An arginine on a helix of the target, Mth938-like domain-containing protein, offered both a positive charge and a long stem to pack against. The site continued past hydrophobic side chains to a strand bearing an aspartate and a loop bearing a serine.

Target: MDDGRQSGPFSLRPAHFPGRPPIDAYGNGGFRFADMSHRGSLLLLPSGVRDWNPVDPEQLTADDFKAALQEAGEIEILLVGTGIHLKPLPRDVRPTLREAGISADPMSTGAAVRTYNVLLAEERAVAAMLIAVD

Starting binder: KSKKKKKKAEKRFEKLFLKMMDAFLEDFERNLKRSPEDDEEDFEKGSEDGDTPISLEELILMLLEFPQFMLVFAKISALEMKREEEEERKKQ

Structure prediction before any mutation:
């Protein structure tokens, strides 16, 4: 383990929240978890909770999945909350996810939050990438 | 003896399915109650006839999500069966 050279994009930075809490509420452009509020889209990864930039599910690219792909070996199921309603993932992201061995499943953000909480409580290796809704 | 393990696995899958279905239905129920002004009022009147209207379009969009929910559950079930097969091979 080399922890002395962590200054680039591969550095082991603390996540926004380093644990794996359930999501207590969503809406108003954000999420609540662990007695905190987060504004904007959210990543729920094995390494922790992090900011996520996308706001439009139809504009997702393979680069938006980079963080999840870096942890693909620890993810059995990746949920993608696509906003107020279910939207399919863009076609150009599917080959990248398949080659990385990730089973990414789009759902509305509300469904994704609730499904994530159930799978988390069942101790499954679930991760989620959630686009915020109002 | 493998059939006895399959019955145990099916029971676990059924329990997980019911938990996931409850979560899905809670989201549906939340949308049925999303009138902000009713949240301020006393709810005795509304509890009997359900004063939280949902548009037909919204209901249809929620129901159209159900096939995707089933696909996620099917993937979880397949992963669980694979894990159990690997455990059996290790015991032999």
């Amino acid at each position: 383990m080399d922890d002395g050279r962590q200054s680039g994009p591969f550095s082991l930075r603390p996540a926004h929240f380093p644990g794996r809490p359930p999501i207590d509420a969503y809406g108003n452009g954000g999420f609540r978890f662990a007695d905190m509020s987060h504004r904007g889209s959210l990543l729920l990864l094995p390494s922790g909770v992090r900011d996520w930039n996308p706001v439009d599910p139809e504009q997702l690219t393979a680069d938006d999945f980079k963080a999840a792909l870096q942890e693909a070996g620890e993810i059995e199921i990746l949920l993608v909350g696509t906003g107020i309603h279910l939207k399919p993932l863009p076609r150009d992201v599917r080959p990248t996810l398949r080659e990385a061995g990730i089973s990414a499943d789009p759902m509305s953000t509300g469904a994704a939050v609730r499904t994530y909480n159930v799978l988390l409580a069942e101790e499954r290796a679930v991760a989620a990438m959630l686009i915020a809704v109002d | 003896k493998s059939k006895k393990k399959k019955k145990k696995a099916e029971k676990r899958f059924e329990k997980l399915f019911l938990k996931m279905m409850d979560a899905f239905l809670e989201d549906f129920e939340r949308n049925l109650k999303r009138s902000p002004e009713d949240d301020e009022e006393d709810f005795e009147k509304g509890s009997e006839d359900g004063d939280t209207p949902i548009s037909l379009e919204e209901l249809i969009l929620m129901l159209l999500e159900f096939p995707q929910f089933m696909l996620v559950f099917a993937k979880i079930s397949a992963l669980e069966m694979k894990r159990e097969e690997e455990e059996e091979r290790k015991k032999q």

The binder's first helix lay against that arginine, target R114, and its second ran from target H85 to R124. All structures were computed, and the effect of each change was judged by prediction rather than measurement.

The first variant was V72F+K75N. Binder V72 had packed on target D105, while K75 formed a salt bridge with D105 and a hydrogen bond with target S103. The pair was predicted to weaken binding, and no reliable pose emerged. A bulky ring or the lost charge could have been responsible.

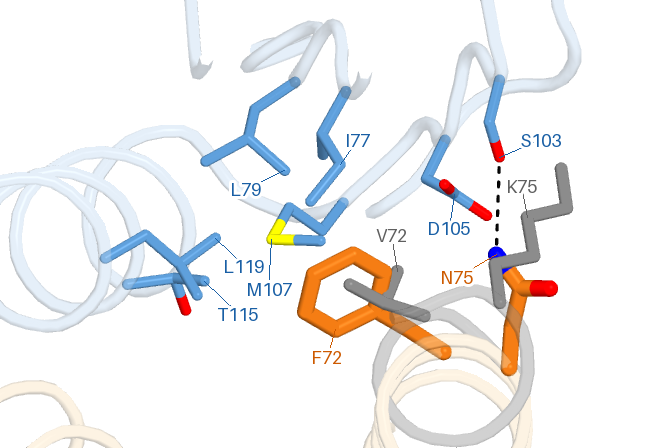
V72F+K75N near target S103, D105 and M107, with old side chains gray, new ones orange and target residues blue. Here and below, any dashes link polar atoms that lie close in one sampled model; the text goes by what most predictions agree on, which may be fewer bonds.

E26D+R30E altered binder E26, salt-bridged to target R114, and R30, which hydrogen-bonded to target Y26 but sat near R114's like charge. The changes were predicted to be harmless. E30 gained a salt bridge to R114 while the shorter D26 kept only packing, so gain and loss may have cancelled.

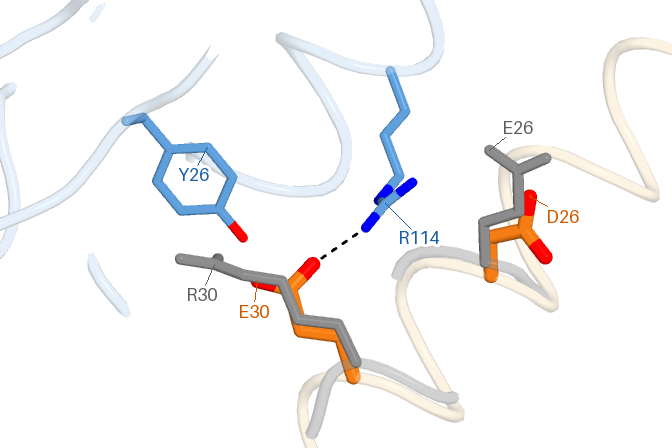
E26D+R30E beside target Y26 and R114.

In V72I+I76T, binder V72 had rested on target D105, and I76 on target I77 and L119. The modelled interaction stayed about as strong. I72 also reached target L79 and M107, and T76 added target R124, but binder R30 and Q68 lost some packing. The starting sequence remained the working design.

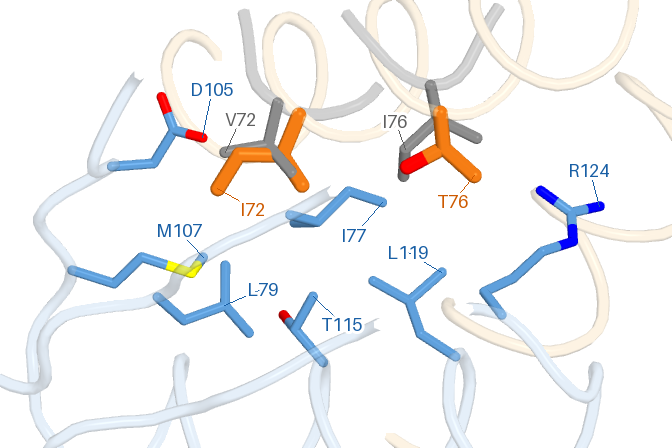
V72I+I76T among target I77, L79, D105 and L119.

L16F+L61V replaced binder leucines that touched target E122 and H85, respectively. Predicted binding was essentially unchanged. F16 stayed on E122, while V61 only grazed target I84 and H85. The pose moved, trading binder A23 and E26 contacts with target R114 for others, perhaps evenly.

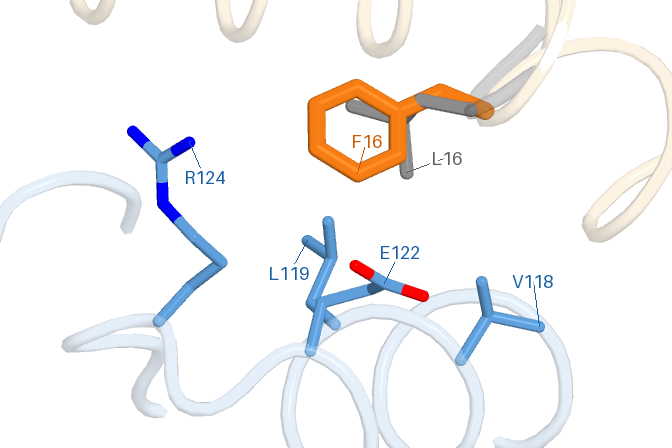
L16F near target V118, L119 and E122.

K19A+E65M removed binder K19's salt bridge to target E122 and replaced E65, which packed on target L86 and S108 and hydrogen-bonded to the serine's backbone and side chain. This variant was expected to be a weaker binder. Its placement was uncertain, plausibly because neither new side chain could supply those polar interactions.

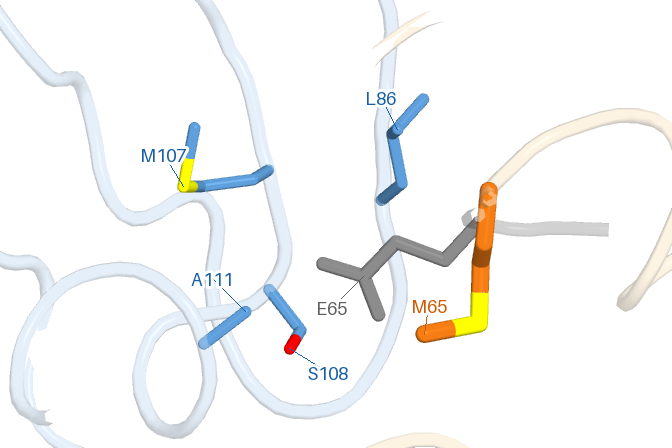
E65M beside target L86, M107 and S108.

D27S+Q68A shortened two binder side chains. D27 had bonded to target Y26 and R114, and Q68 had packed on target L86 and P106, hydrogen-bonding to the proline's backbone. The modelled interaction got stronger, and this became the working design. S27 hydrogen-bonded to R114 and A68 touched target M107. Smaller residues may have let the binder resettle, with M20 reaching R114 and K15 pairing with target E122, although binder E26 lost its salt bridge.

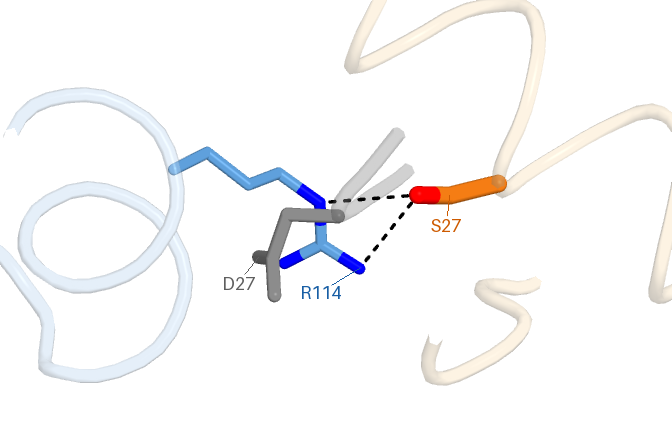
D27S beside target R114, with the old binder superimposed on the new pose.

E65P+L79M changed binder E65, bonded to target S108, and binder L79, which lay against target E76. The pair was predicted to impair binding severely, leaving no dependable pose. Proline lacks the carboxylate and may also have distorted the helix.

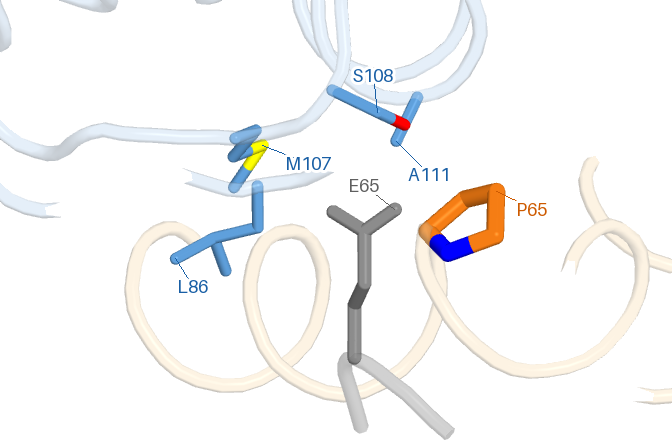
E65P near target L86 and S108, overlaid on the earlier design's pose.

In S27D+T52V, binder S27 had hydrogen-bonded to target R114, and loop residue T52 to both R114 and the backbone of target Y26. The combination was predicted to be harmful. D27 formed a salt bridge with R114, but V52 made no lasting contact, and the shifted pose put binder R30 near R114 again. Repulsion and lost loop bonds may have outweighed the new bridge.

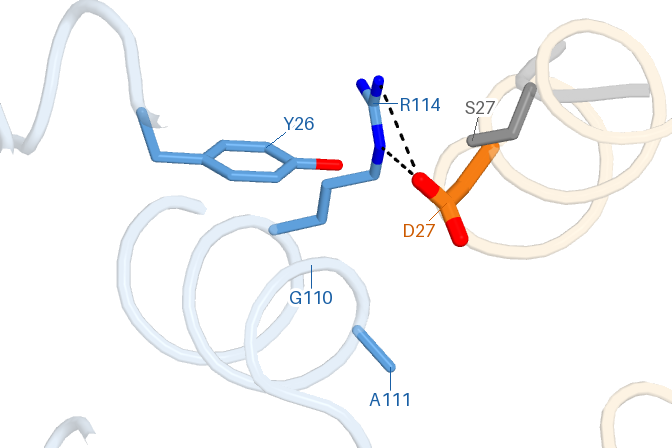
S27D near target Y26 and R114, with the old binder superimposed on the new pose.

F43A+E65I replaced binder F43, a loop residue packed on target N28, and E65, the partner of target S108. A much weaker binder was expected, and no pose could be trusted. Isoleucine could not reproduce the bonds to S108, though losing the ring may also have mattered.

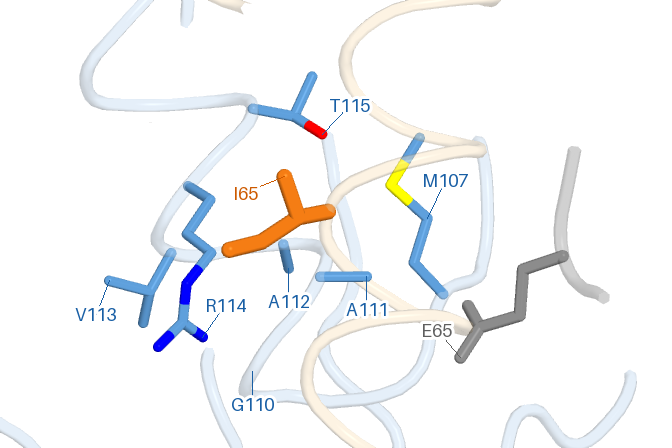
E65I near target M107, G110 and A111, overlaid on the earlier design's pose.

M20L+R30E changed binder M20, packed on target R114 and T115, and R30, which now had no stable contact. Together they were predicted to improve binding and were carried forward. The pose adjusted: L20 lay on target V118, E30 bonded to target Y26 and R114, and binder E26 regained its salt bridge. Acids around R114 probably helped, which fitted the earlier neutral result where D26 lost that bridge, but L20's share was not isolated.

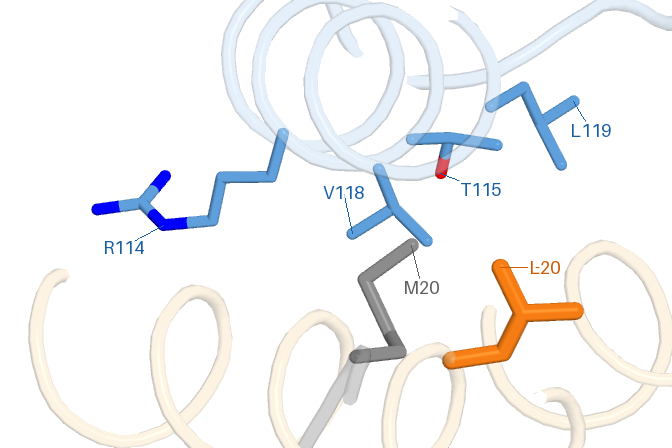
M20L near target R114, T115 and V118.

With E58D+V72L, the original binder residues had packed on target H85 and D105, respectively. The changes were predicted to make little difference and were not kept. D58 added a hydrogen bond to H85 and L72 reached target L79, possibly offset by binder A68 and F69 leaving target M107.

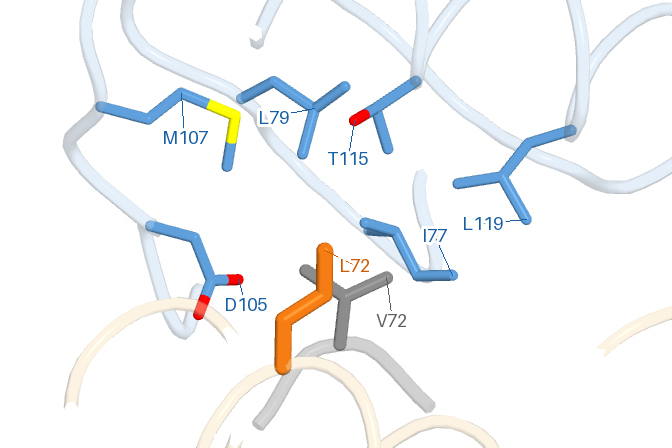
V72L among target L79, D105 and M107.

V72Q+E80M exchanged binder V72, against target D105, and E80, salt-bridged to target R124. The modelled interaction got far weaker, with no well-defined pose. Either a polar amide near hydrophobic residues or the missing charge pair could have explained it.

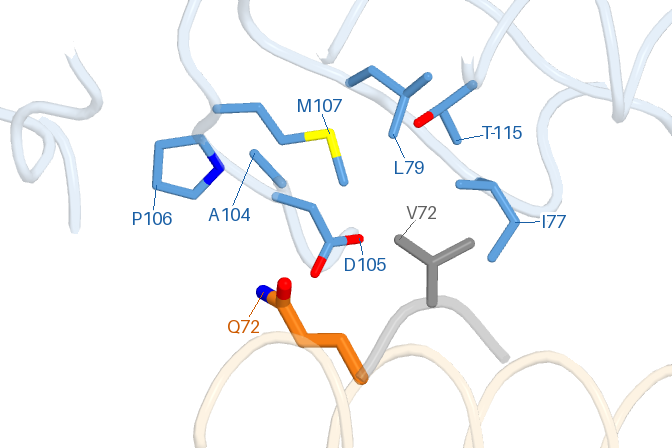
V72Q near target L79, D105 and M107, overlaid on the earlier design's pose.

E65V+L79I put beta-branched residues where binder E65 had bonded to target S108 and binder L79 had touched target E76. This was predicted to weaken binding greatly, and the binder could not be placed reliably. Lost hydrogen bonds were a likely cause, perhaps compounded by poorer helix formers.

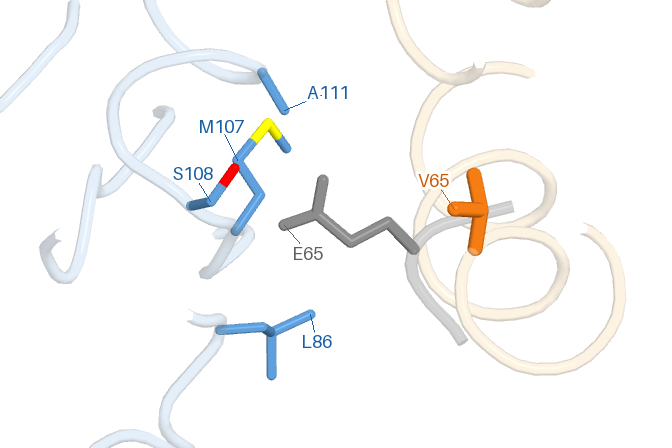
E65V beside target L86, M107 and S108.

K15R+E80D kept both charges, at binder K15, by then without a steady partner, and E80, paired with target R124. The variant was expected to be a stronger binder and became the working design. R15 remained unengaged, D80 kept the salt bridge, and binder K75 swapped a bond to the backbone of target S103 for packing. These small differences did not explain the gain.

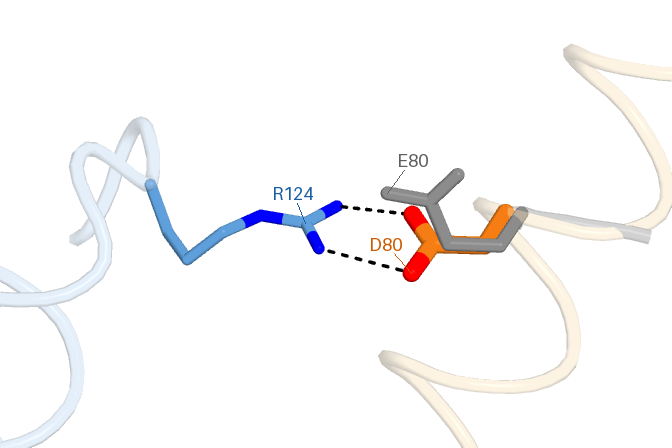
E80D beside target R124.

K19G+E65I replaced binder K19, which packed on target V118 and paired with E122, and E65, bonded to target S108. The pair was predicted to be very harmful, giving no credible pose. Polar contacts were given up on both helices, and glycine may have loosened the first.

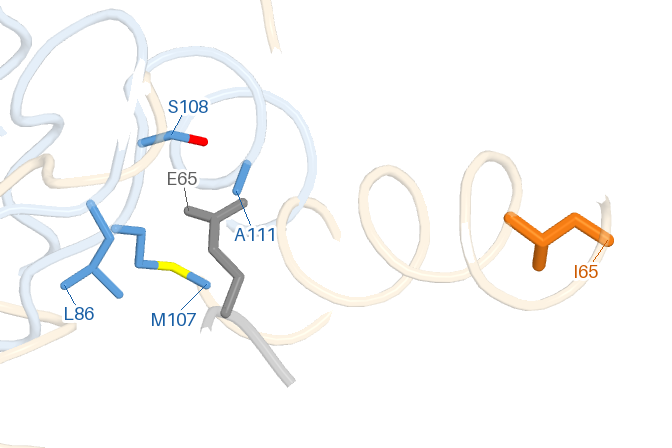
E65I near target L86 and S108, overlaid on the earlier design's pose.

In D22Q+F69I, binder D22 had no persistent contact, while F69 packed on target M107 and A111. The changes were predicted to strengthen binding and entered the working design. Q22 stayed free, I69 kept M107, and binder E65 now packed there too. The smaller side chain may have eased the fit, though an effect of removing D22's charge could not be excluded.

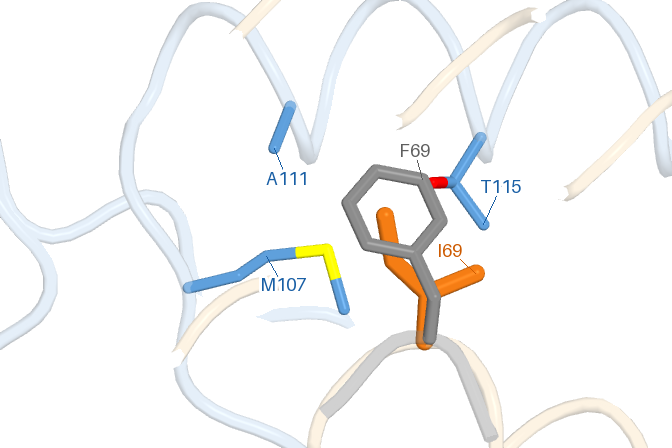
F69I near target M107, A111 and T115.

E65I+K75R changed binder E65, on target L86, M107 and S108, and K75, bonded to target S103 and D105. Predicted binding was badly impaired, and the pose was unresolved. Since arginine kept the charge, suspicion fell mainly on losing E65, although the larger group might also have fitted poorly.

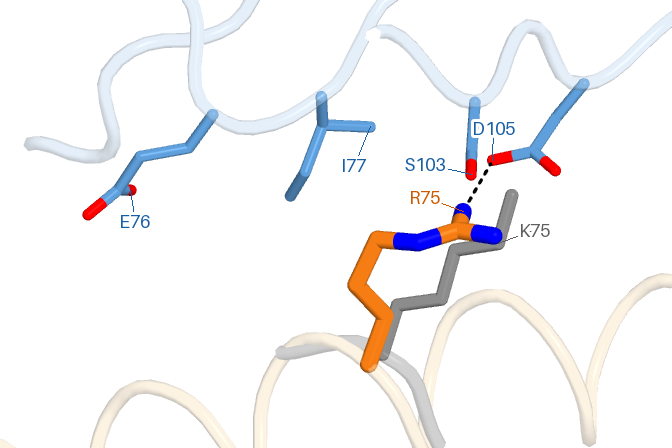
K75R near target I77, S103 and D105.

The best design carried K15R+M20L+D22Q+D27S+R30E+Q68A+F69I+E80D. It was expected to be a far stronger binder than the start, and its interface was modelled with confidence.

Final binder: KSKKKKKKAEKRFERLFLKLMQAFLESFEENLKRSPEDDEEDFEKGSEDGDTPISLEELILMLLEFPAIMLVFAKISALDMKREEEEERKKQ

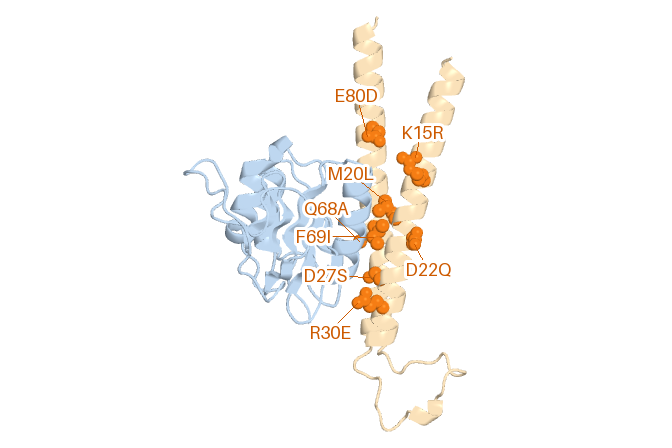
The final complex, with the target pale blue, the binder pale orange and side chains differing from the start as orange spheres.

The predictions most consistently favored glutamate at binder position 65, hydrogen-bonded to target S108. Every replacement was predicted to be harmful, though all were nonpolar and each came with another change. They also favored complementary charges: binder E26 and E30 around target R114, K19 opposite target E122, K75 at target D105 and S103, and an acid at binder 80 facing target R124.

Elsewhere, the favored binder had small residues at 27 and 68 and medium aliphatic ones at 20, 69, 72 and 76, against target V118, M107, D105 and I77/L119, respectively. Position 72 accepted valine, isoleucine or leucine. With the caveat that all changes were paired, the predictions argued against an aromatic or polar residue there, a positive charge beside target R114, and giving up the polar anchors for nonpolar side chains.